Mutating a nanobody against a bacterial glyoxalase family protein

The surface that the nanobody covered was an exposed loop bearing a tryptophan, together with the strands beside it, on a bacterial protein of the glyoxalase/bleomycin resistance/dioxygenase family. All structures and outcomes here were computed, not measured, so every verdict on binding is a prediction.

Target sequence: MIDVERVDYIRVPVKDIEEAKRFYGELLGLPLNPNSPDEDWVEYEAGNVTLAVMTPHTHDYEFTPLPPGTLALRVADVAEAKAKLEAAGVQVNDMWDSGLCRGAGTRDPSGNPILLHRRYAPYPDGSKP

Starting nanobody: QVQLQESGGGLVQAGGSLRLSCAASGRTDSLGRQGWFRQAPGTEREFVAAIKWSGGNTYYADSVKGRFTISIDKAKNTVYLQMNSLKPEDTAVYYCAALEPEDDDYYHQYWGQGTQVTVSS

The two are predicted to dock like this:
Amino acid sequence: MIDVERVDYIRVPVKDIEEAKRFYGELLGLPLNPNSPDEDWVEYEAGNVTLAVMTPHTHDYEFTPLPPGTLALRVADVAEAKAKLEAAGVQVNDMWDSGLCRGAGTRDPSGNPILLHRRYAPYPDGSKP
Amino acid sequence: QVQLQESGGGLVQAGGSLRLSCAASGRTDSLGRQGWFRQAPGTEREFVAAIKWSGGNTYYADSVKGRFTISIDKAKNTVYLQMNSLKPEDTAVYYCAALEPEDDDYYHQYWGQGTQVTVSS
Repeated sequence: MIDVERVDYIRVPVKDIEEAKRFYGELLGLPLNPNSPDEDWVEYEAGNVTLAVMTPHTHDYEFTPLPPGTLALRVADVAEAKAKLEAAGVQVNDMWDSGLCRGAGTRDPSGNPILLHRRYAPYPDGSKP
Repeated sequence: QVQLQESGGGLVQAGGSLRLSCAASGRTDSLGRQGWFRQAPGTEREFVAAIKWSGGNTYYADSVKGRFTISIDKAKNTVYLQMNSLKPEDTAVYYCAALEPEDDDYYHQYWGQGTQVTVSS
């Protein structure tokens, strides 16, 4: 048993680091880690996990976006978040409601799928989201 | 595409029962969850109950637990909502909804046109 403690970060590949900084840092409002290790690897804090936004280091690697469902970002109100992104020119899909959660899909500027997400049903232990 | 058709709504006295039906047609082989939402005038639409198409797990809003039962007839592509011990607060338009997984989006959601349920005091 190796006793995993947490997920430290999720690597988010991007095509243009400055464009990604505007999206993740400004539009999504994620706090920047000022001690990011280099100019092609920039870390944003998403509460309990870090998003490590990076460009591939060699031209032998092609960009490949994350699969759908990798990034489900919690917001207080999915409809409000959708409207704000649309006002900023970002396309956001129709909102859905599963009876447990609401969600609306979008993409970052490099095409990575992002789900705006809010659970409103209690967790299995009875606690509230 | 998927089409959803509700039936079974109407007027009922408090304490009474109704059974709503939702027939699904079209490309129904990819649906994951199907269920019911309701909306009273001047309120936001709220979740009522849902069932997973495969395996049959059910979910209920707290306000209806113990009074409403959702079930499925796979042969008829139909989901039922049995509503017992109805209260005036249950008065609303009831909408059938179904979720379909998508390649580049988490879900696409289909809606029926709604059926009115009115519970008189």

Residues are numbered sequentially along each chain, without an antibody scheme, and belong to the nanobody unless assigned to the target. At the outset, framework residues Phe37 and Phe47 rested against the target's Asp97 and Gly99, respectively, while the CDR3 loop supplied the other main contacts. Each step was made on the best design so far and compared with it.

The first step was R33L/Y106R. Arg33, in CDR1, had grazed the target's Ser98, and Tyr106, in CDR3, had lain against its Leu115. The variant came out behind in the prediction. Leu33 settled against that serine, but Arg106 only brushed the target's Asn93, so the lost aromatic packing may have outweighed the gain.

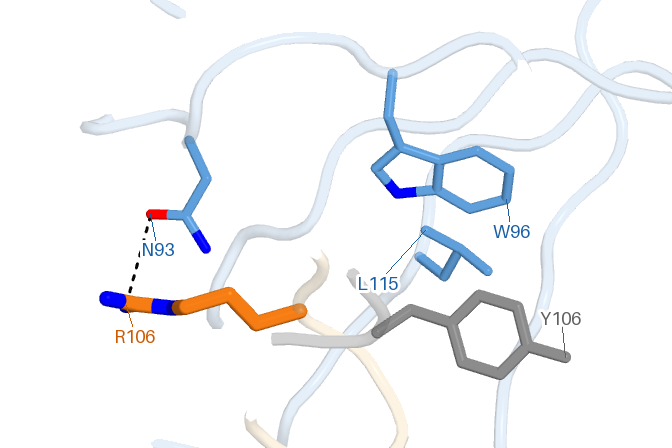
Y106R near the target's Asn93, Trp96 and Leu115, with the old side chain gray, the new one orange and target residues blue. In every panel, a dashed line is a polar contact in that particular model; the text counts only contacts that most of the models share.

Next, A50L/D104A/Y106A/Y107H changed Ala50 in CDR2, which had no steady contact, and Asp104, which skimmed the target's Arg107. It also replaced Tyr106 and Tyr107, the partners of the target's Leu115 and Trp96. This was a far poorer predicted binder, with no reliable placement on the target. Shrinking both tyrosines may have removed too much contact surface.

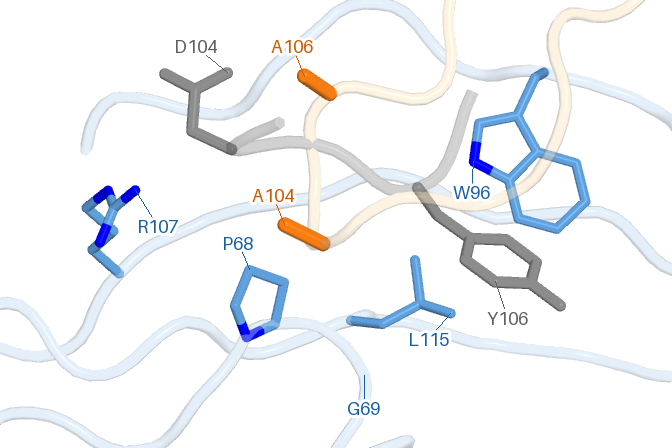
Y106A/D104A laid onto the earlier pose, near the target's Trp96, Arg107 and Leu115.

A50Y/D103G/D105L/Y107D again altered Ala50 and Tyr107, along with Asp103, lightly touching the target's Pro68, and Asp105, hydrogen-bonded to its Asn93. It fell far behind in the prediction, and its pose was uncertain. Aspartate is a poor partner for a tryptophan's nonpolar face, one plausible cause among several.

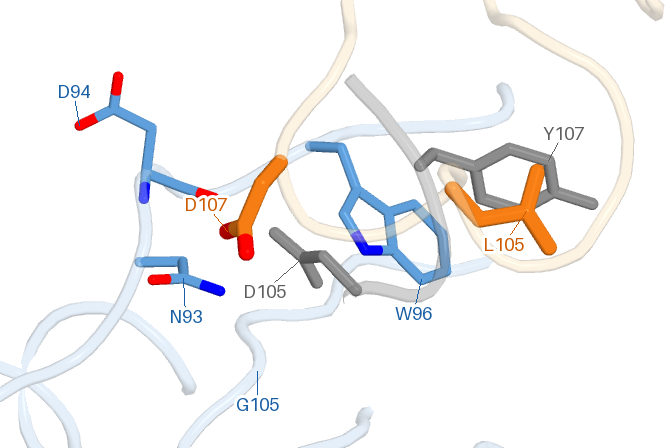
D105L/Y107D laid onto the earlier pose, near the target's Asn93 and Trp96.

L99S/D105L/Y106R/Y107F replaced the CDR3 residues that met the target's Ser98, Asn93, Leu115 and Trp96, in that order. A much poorer predicted binder resulted. Its position could not be established, and no single mutation could be blamed.

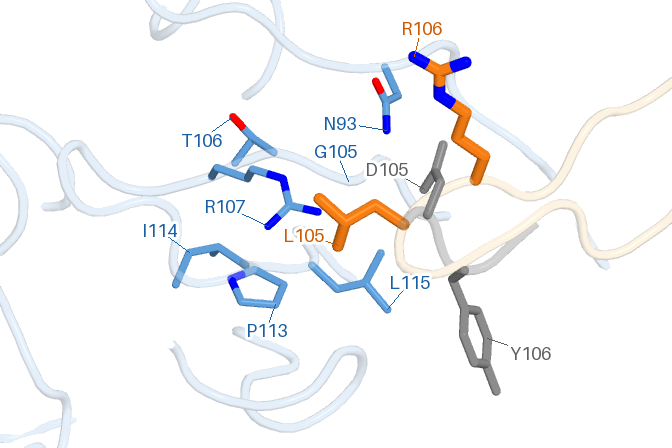
D105L/Y106R near the target's Asn93, Arg107 and Leu115.

D105P/Y106M exchanged the aspartate bonded to the target's Asn93 and the tyrosine against its Leu115. The prediction put the pair behind. Pro105 contacted the target's Asn93 and Gly105, Met106 lay against its Pro68 and Gly69, and Leu99 reached its Trp96. The new packing apparently did not repay the loss of a hydrogen bond and a ring.

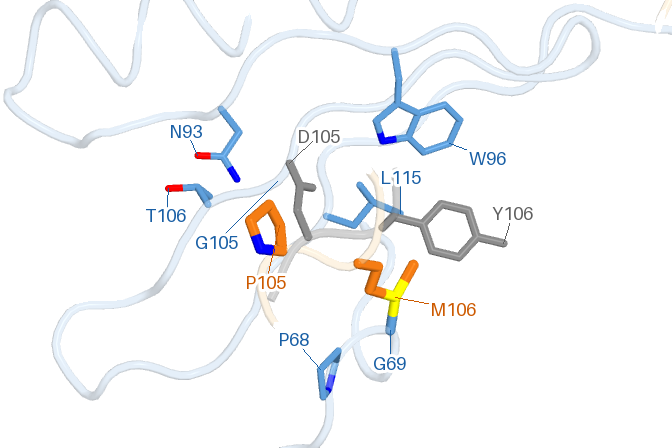
D105P/Y106M near the target's Pro68, Gly69, Asn93 and Gly105.

In R33G/L99V/Y106V/Y107M, the mutations fell on Arg33 and Leu99, both beside the target's Ser98, and on the tyrosines against its Leu115 and Trp96. The design came out far behind in the prediction. No dependable pose emerged, perhaps because so many contacting side chains shrank together.

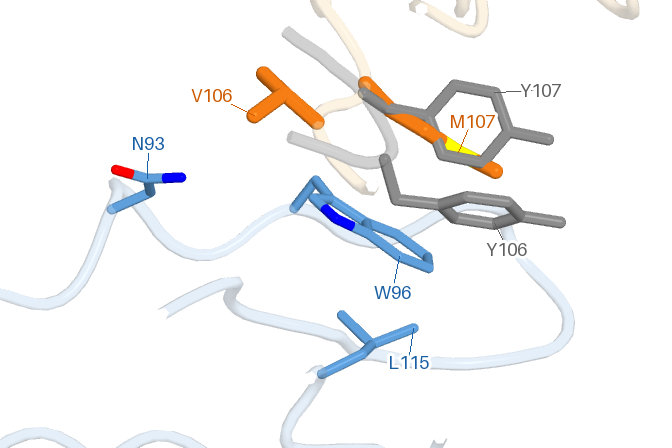
Y106V/Y107M near the target's Asn93, Trp96 and Leu115.

D103G/Y106R removed a glancing contact with the target's Pro68 and the ring against its Leu115. It was a poorer predicted binder. Gly103 made no lasting contact, Arg106 hydrogen-bonded to the target's Asn93, and Asp105 bonded to the backbone of its Gly69. Gln109, however, lost its packing against the target's Trp96, suggesting that the polar gains did not make up for nonpolar losses.

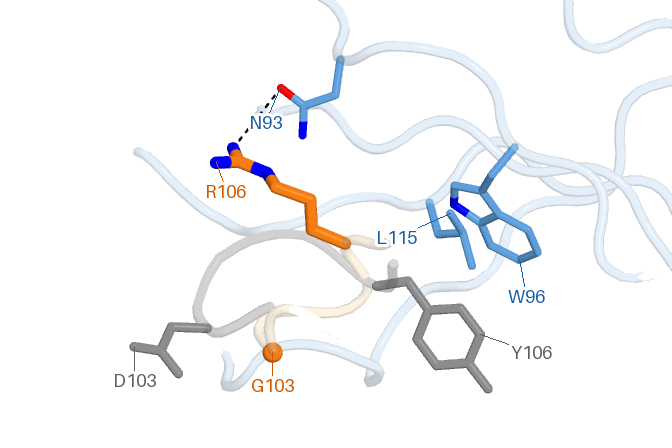
Y106R/D103G near the target's Asn93, Trp96 and Leu115.

D105Y/Q109V took the aspartate bonded to the target's Asn93 and also Gln109, which lay against its Trp96 and Asp97 and hydrogen-bonded to the latter's backbone. The prediction placed this variant far behind, with its pose in doubt. Valine's side chain cannot form hydrogen bonds, which may have contributed.

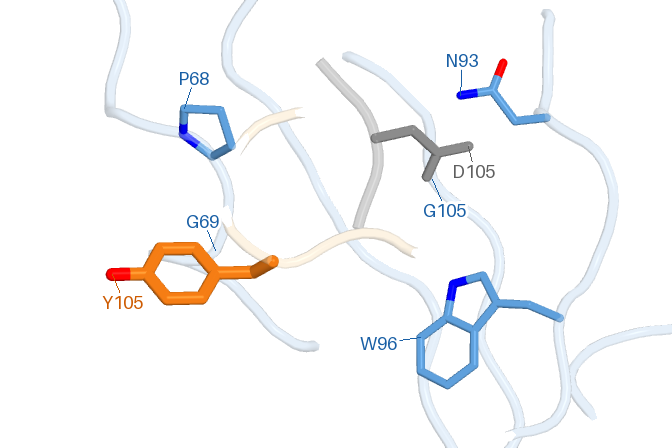
D105Y laid onto the earlier pose, near the target's Pro68, Asn93 and Trp96.

L99E/D103W/Y107R/Q109E changed Asp103, near the target's Pro68, and the residues lining its loop from Trp96 to Ser98. This was a much poorer predicted binder and could not be placed with confidence. The new glutamates may have been repelled by the target's Asp97.

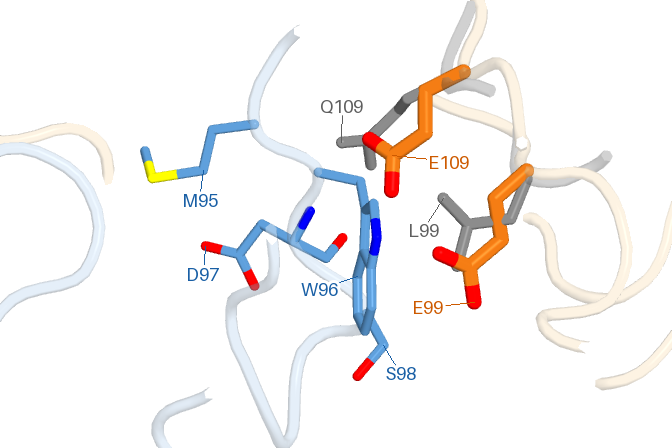
Q109E/L99E laid onto the earlier pose, near the target's Trp96, Asp97 and Ser98.

D104R/D105R reversed the charges of the aspartates that grazed the target's Arg107 and bonded to its Asn93. It landed far behind in the prediction, without a trustworthy pose. Added positive charge near a target arginine was a plausible liability.

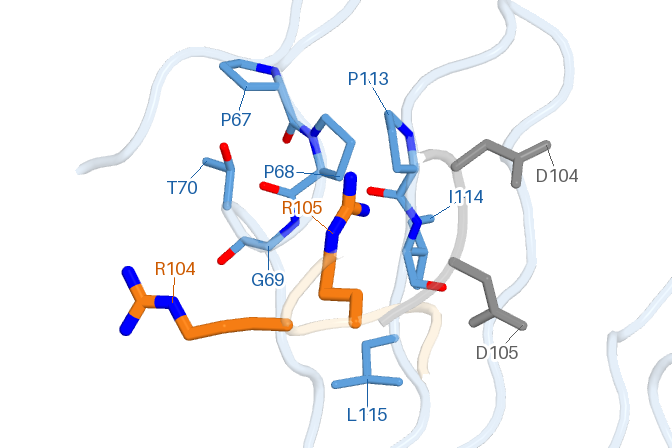
D105R/D104R laid onto the earlier pose, near the target's Pro68, Gly69 and Leu115.

Y106F/Y107L replaced the tyrosines against the target's Leu115 and Trp96. The pair came out ahead in the prediction and became the best design so far. Phe106 lay across the target's Gly105, Thr106, Arg107 and Pro113, while Leu107 kept the contact with its Trp96, now joined by Leu99. Asp104 gained a hydrogen bond to the target's Asn93 and, through its own backbone, another to the target's Arg107. Without a hydroxyl to accommodate, the ring may have fitted more closely against the strands, although the two mutations were not tested separately.

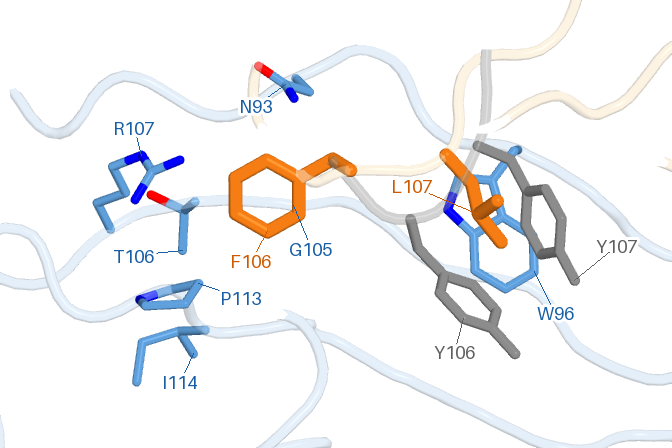
Y106F/Y107L near the target's Trp96, Gly105, Thr106, Arg107 and Pro113.

On that new background, S54I/E102D changed a CDR2 serine and a CDR3 glutamate, neither in steady contact with the target. The result was a far poorer predicted binder. The replacements made no steady contact either, yet Asp104 lost both hydrogen bonds and Asp105 lost a salt bridge to the target's Arg107. An indirect shift of CDR3 could explain this.

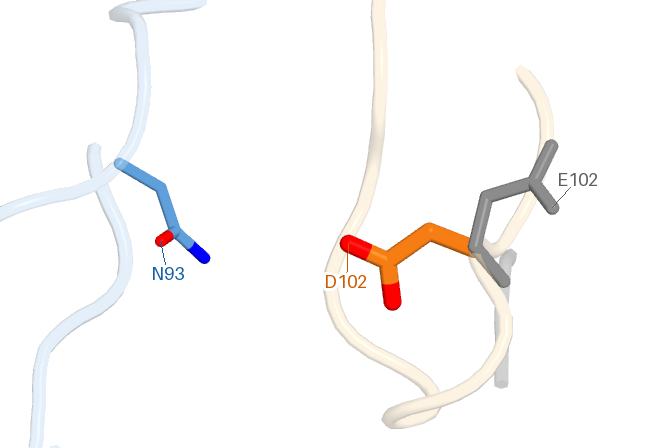
E102D with the target's Asn93.

R33F/L99V/D104W/F106T altered Arg33, which skimmed the target's Ser98 and Leu100, and Leu99, against its Trp96 and Ser98. It also replaced the hydrogen-bonding Asp104 and the Phe106 ring on the strands. It trailed far behind in the prediction, and its placement was unresolved. Threonine probably could not cover the patch that phenylalanine had.

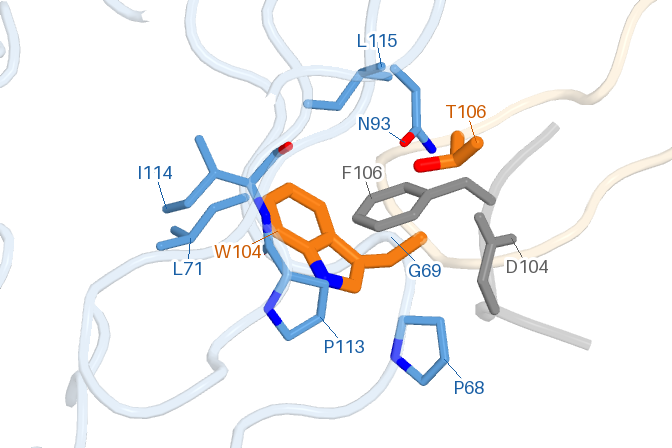
D104W/F106T laid onto the earlier pose, near the target's Asn93, Pro113 and Leu115.

Y59T/L99W/D104Q/Q109Y changed Tyr59 in CDR2, which rested against the target's Leu100, together with Asp104, bonded to its Asn93 and Arg107, and Leu99 and Gln109, both against its Trp96. This too was a much poorer predicted binder, lacking a credible pose. Two bulky rings may have crowded the target's loop.

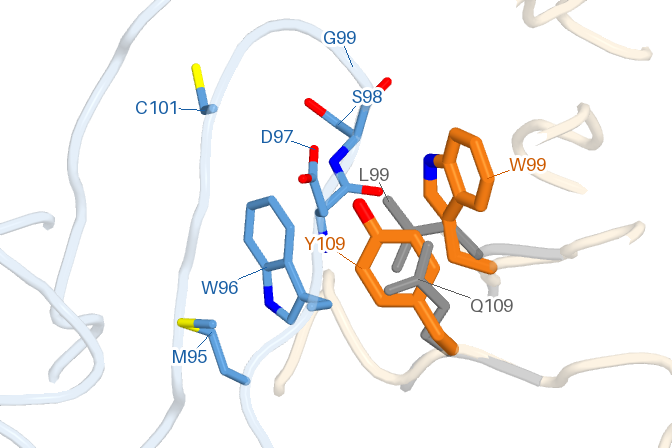
Q109Y/L99W laid onto the earlier pose, near the target's Trp96, Asp97 and Ser98.

Y59G/F106I removed the rings against the target's Leu100 and its strands. The prediction left it far behind and gave no firm placement. Glycine has no side chain to pack, and branched isoleucine is an imperfect substitute for a flat ring, so either could have mattered.

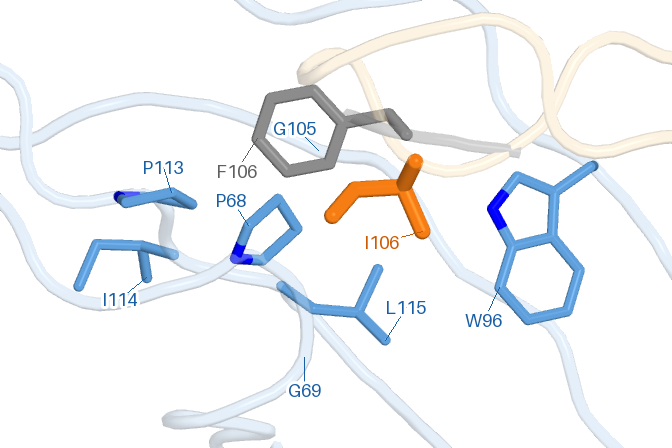
F106I near the target's Gly105, Pro113 and Leu115.

R33S/Q34T/S54I/D105G changed Arg33, lightly touching the target's Ser98 and Leu100, and Gln34 and Ser54, which had no steady contacts. It also replaced Asp105, then against the target's Pro68 and salt-bridged to its Arg107. This was a better predicted binder and was carried forward. Ser33, Thr34 and Ile54 made no steady contacts, and Gly105 just grazed the target's Pro68. Asp104 lost its bond to the target's Asn93, and Gln109 its packing against the target's Asp97. The contacts did not explain the gain, though glycine may have eased backbone strain beside Phe106.

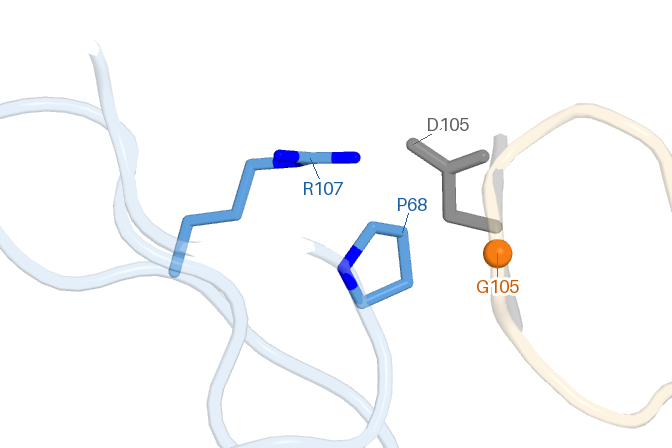
D105G near the target's Pro68 and Arg107.

From there, L99V/D104S/G105A/F106W altered the residues meeting, in order, the target's Trp96 and Ser98, its Arg107, its Pro68 and its strand patch. The variant came out far behind in the prediction, with no convincing pose. Tryptophan may have been too large for the site, though the other mutations clouded that reading.

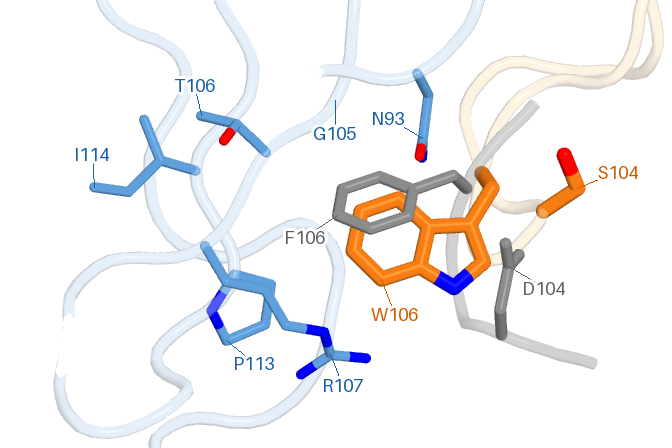
F106W/D104S near the target's Gly105, Thr106, Arg107 and Pro113.

Y59I/D104N/F106L/L107Y replaced the partners of the target's Leu100, Arg107, strand patch and Trp96, respectively. It was a far poorer predicted binder. Ile59 and Tyr107 kept their predecessors' contacts, but the backbone of Asn104 bonded instead to that of the target's Gly69, and Leu106 only skimmed its Pro68, Gly105 and Leu115. Losing the ring's broad contact was a likely contributor.

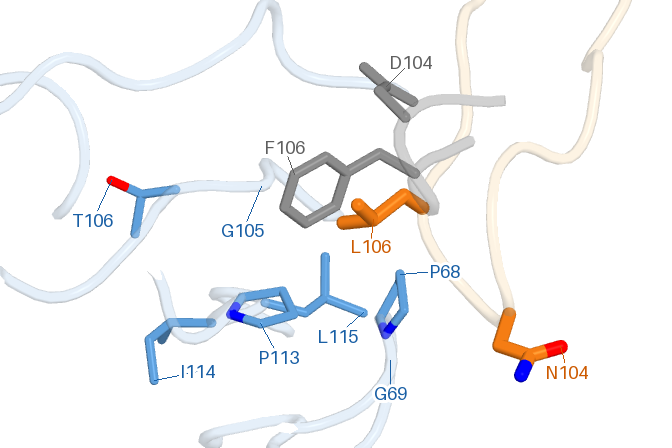
F106L/D104N near the target's Pro68, Gly69, Gly105 and Leu115.

The best design overall combined Y106F/Y107L with R33S/Q34T/S54I/D105G. It was a far better predicted binder than the starting nanobody, and its interface was modelled with confidence.

Final nanobody: QVQLQESGGGLVQAGGSLRLSCAASGRTDSLGSTGWFRQAPGTEREFVAAIKWIGGNTYYADSVKGRFTISIDKAKNTVYLQMNSLKPEDTAVYYCAALEPEDDGFLHQYWGQGTQVTVSS

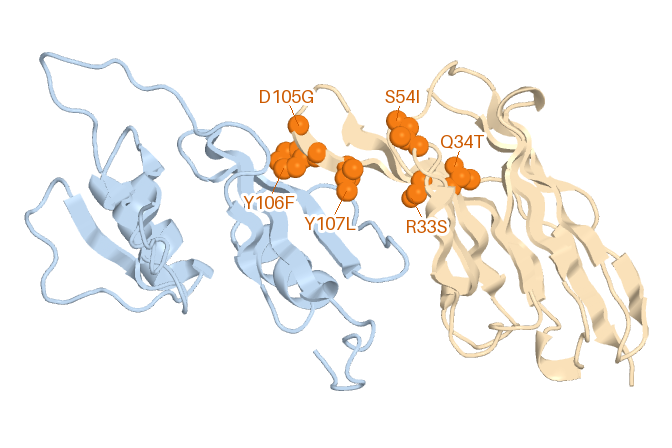
The final complex, with the target pale blue, the nanobody pale orange and side chains that differ from the start as orange spheres.

For this target, the predictions favor nonpolar coverage of two neighboring patches. On the strands, they favor phenylalanine at nanobody position 106, spanning the target's Gly105 to Arg107 and Pro113, with the backbone of Asp104 bonded to the target's Arg107. On the loop, they favor Leu99, Leu107 and Gln109 around the target's Trp96, with the glutamine also bonded to the backbone of its Asp97. Phe37, Phe47 and Tyr59 extend the packing along the target's Asp97, Gly99 and Leu100. Glycine is acceptable at nanobody position 105, where a salt bridge was dispensable.

The predictions discourage charged, aliphatic or oversized side chains at nanobody position 106, acidic ones facing the target's tryptophan loop, arginines near its Arg107, and replacing many contacting residues at once. Because every step combined mutations, these preferences remain inferences from groups of changes.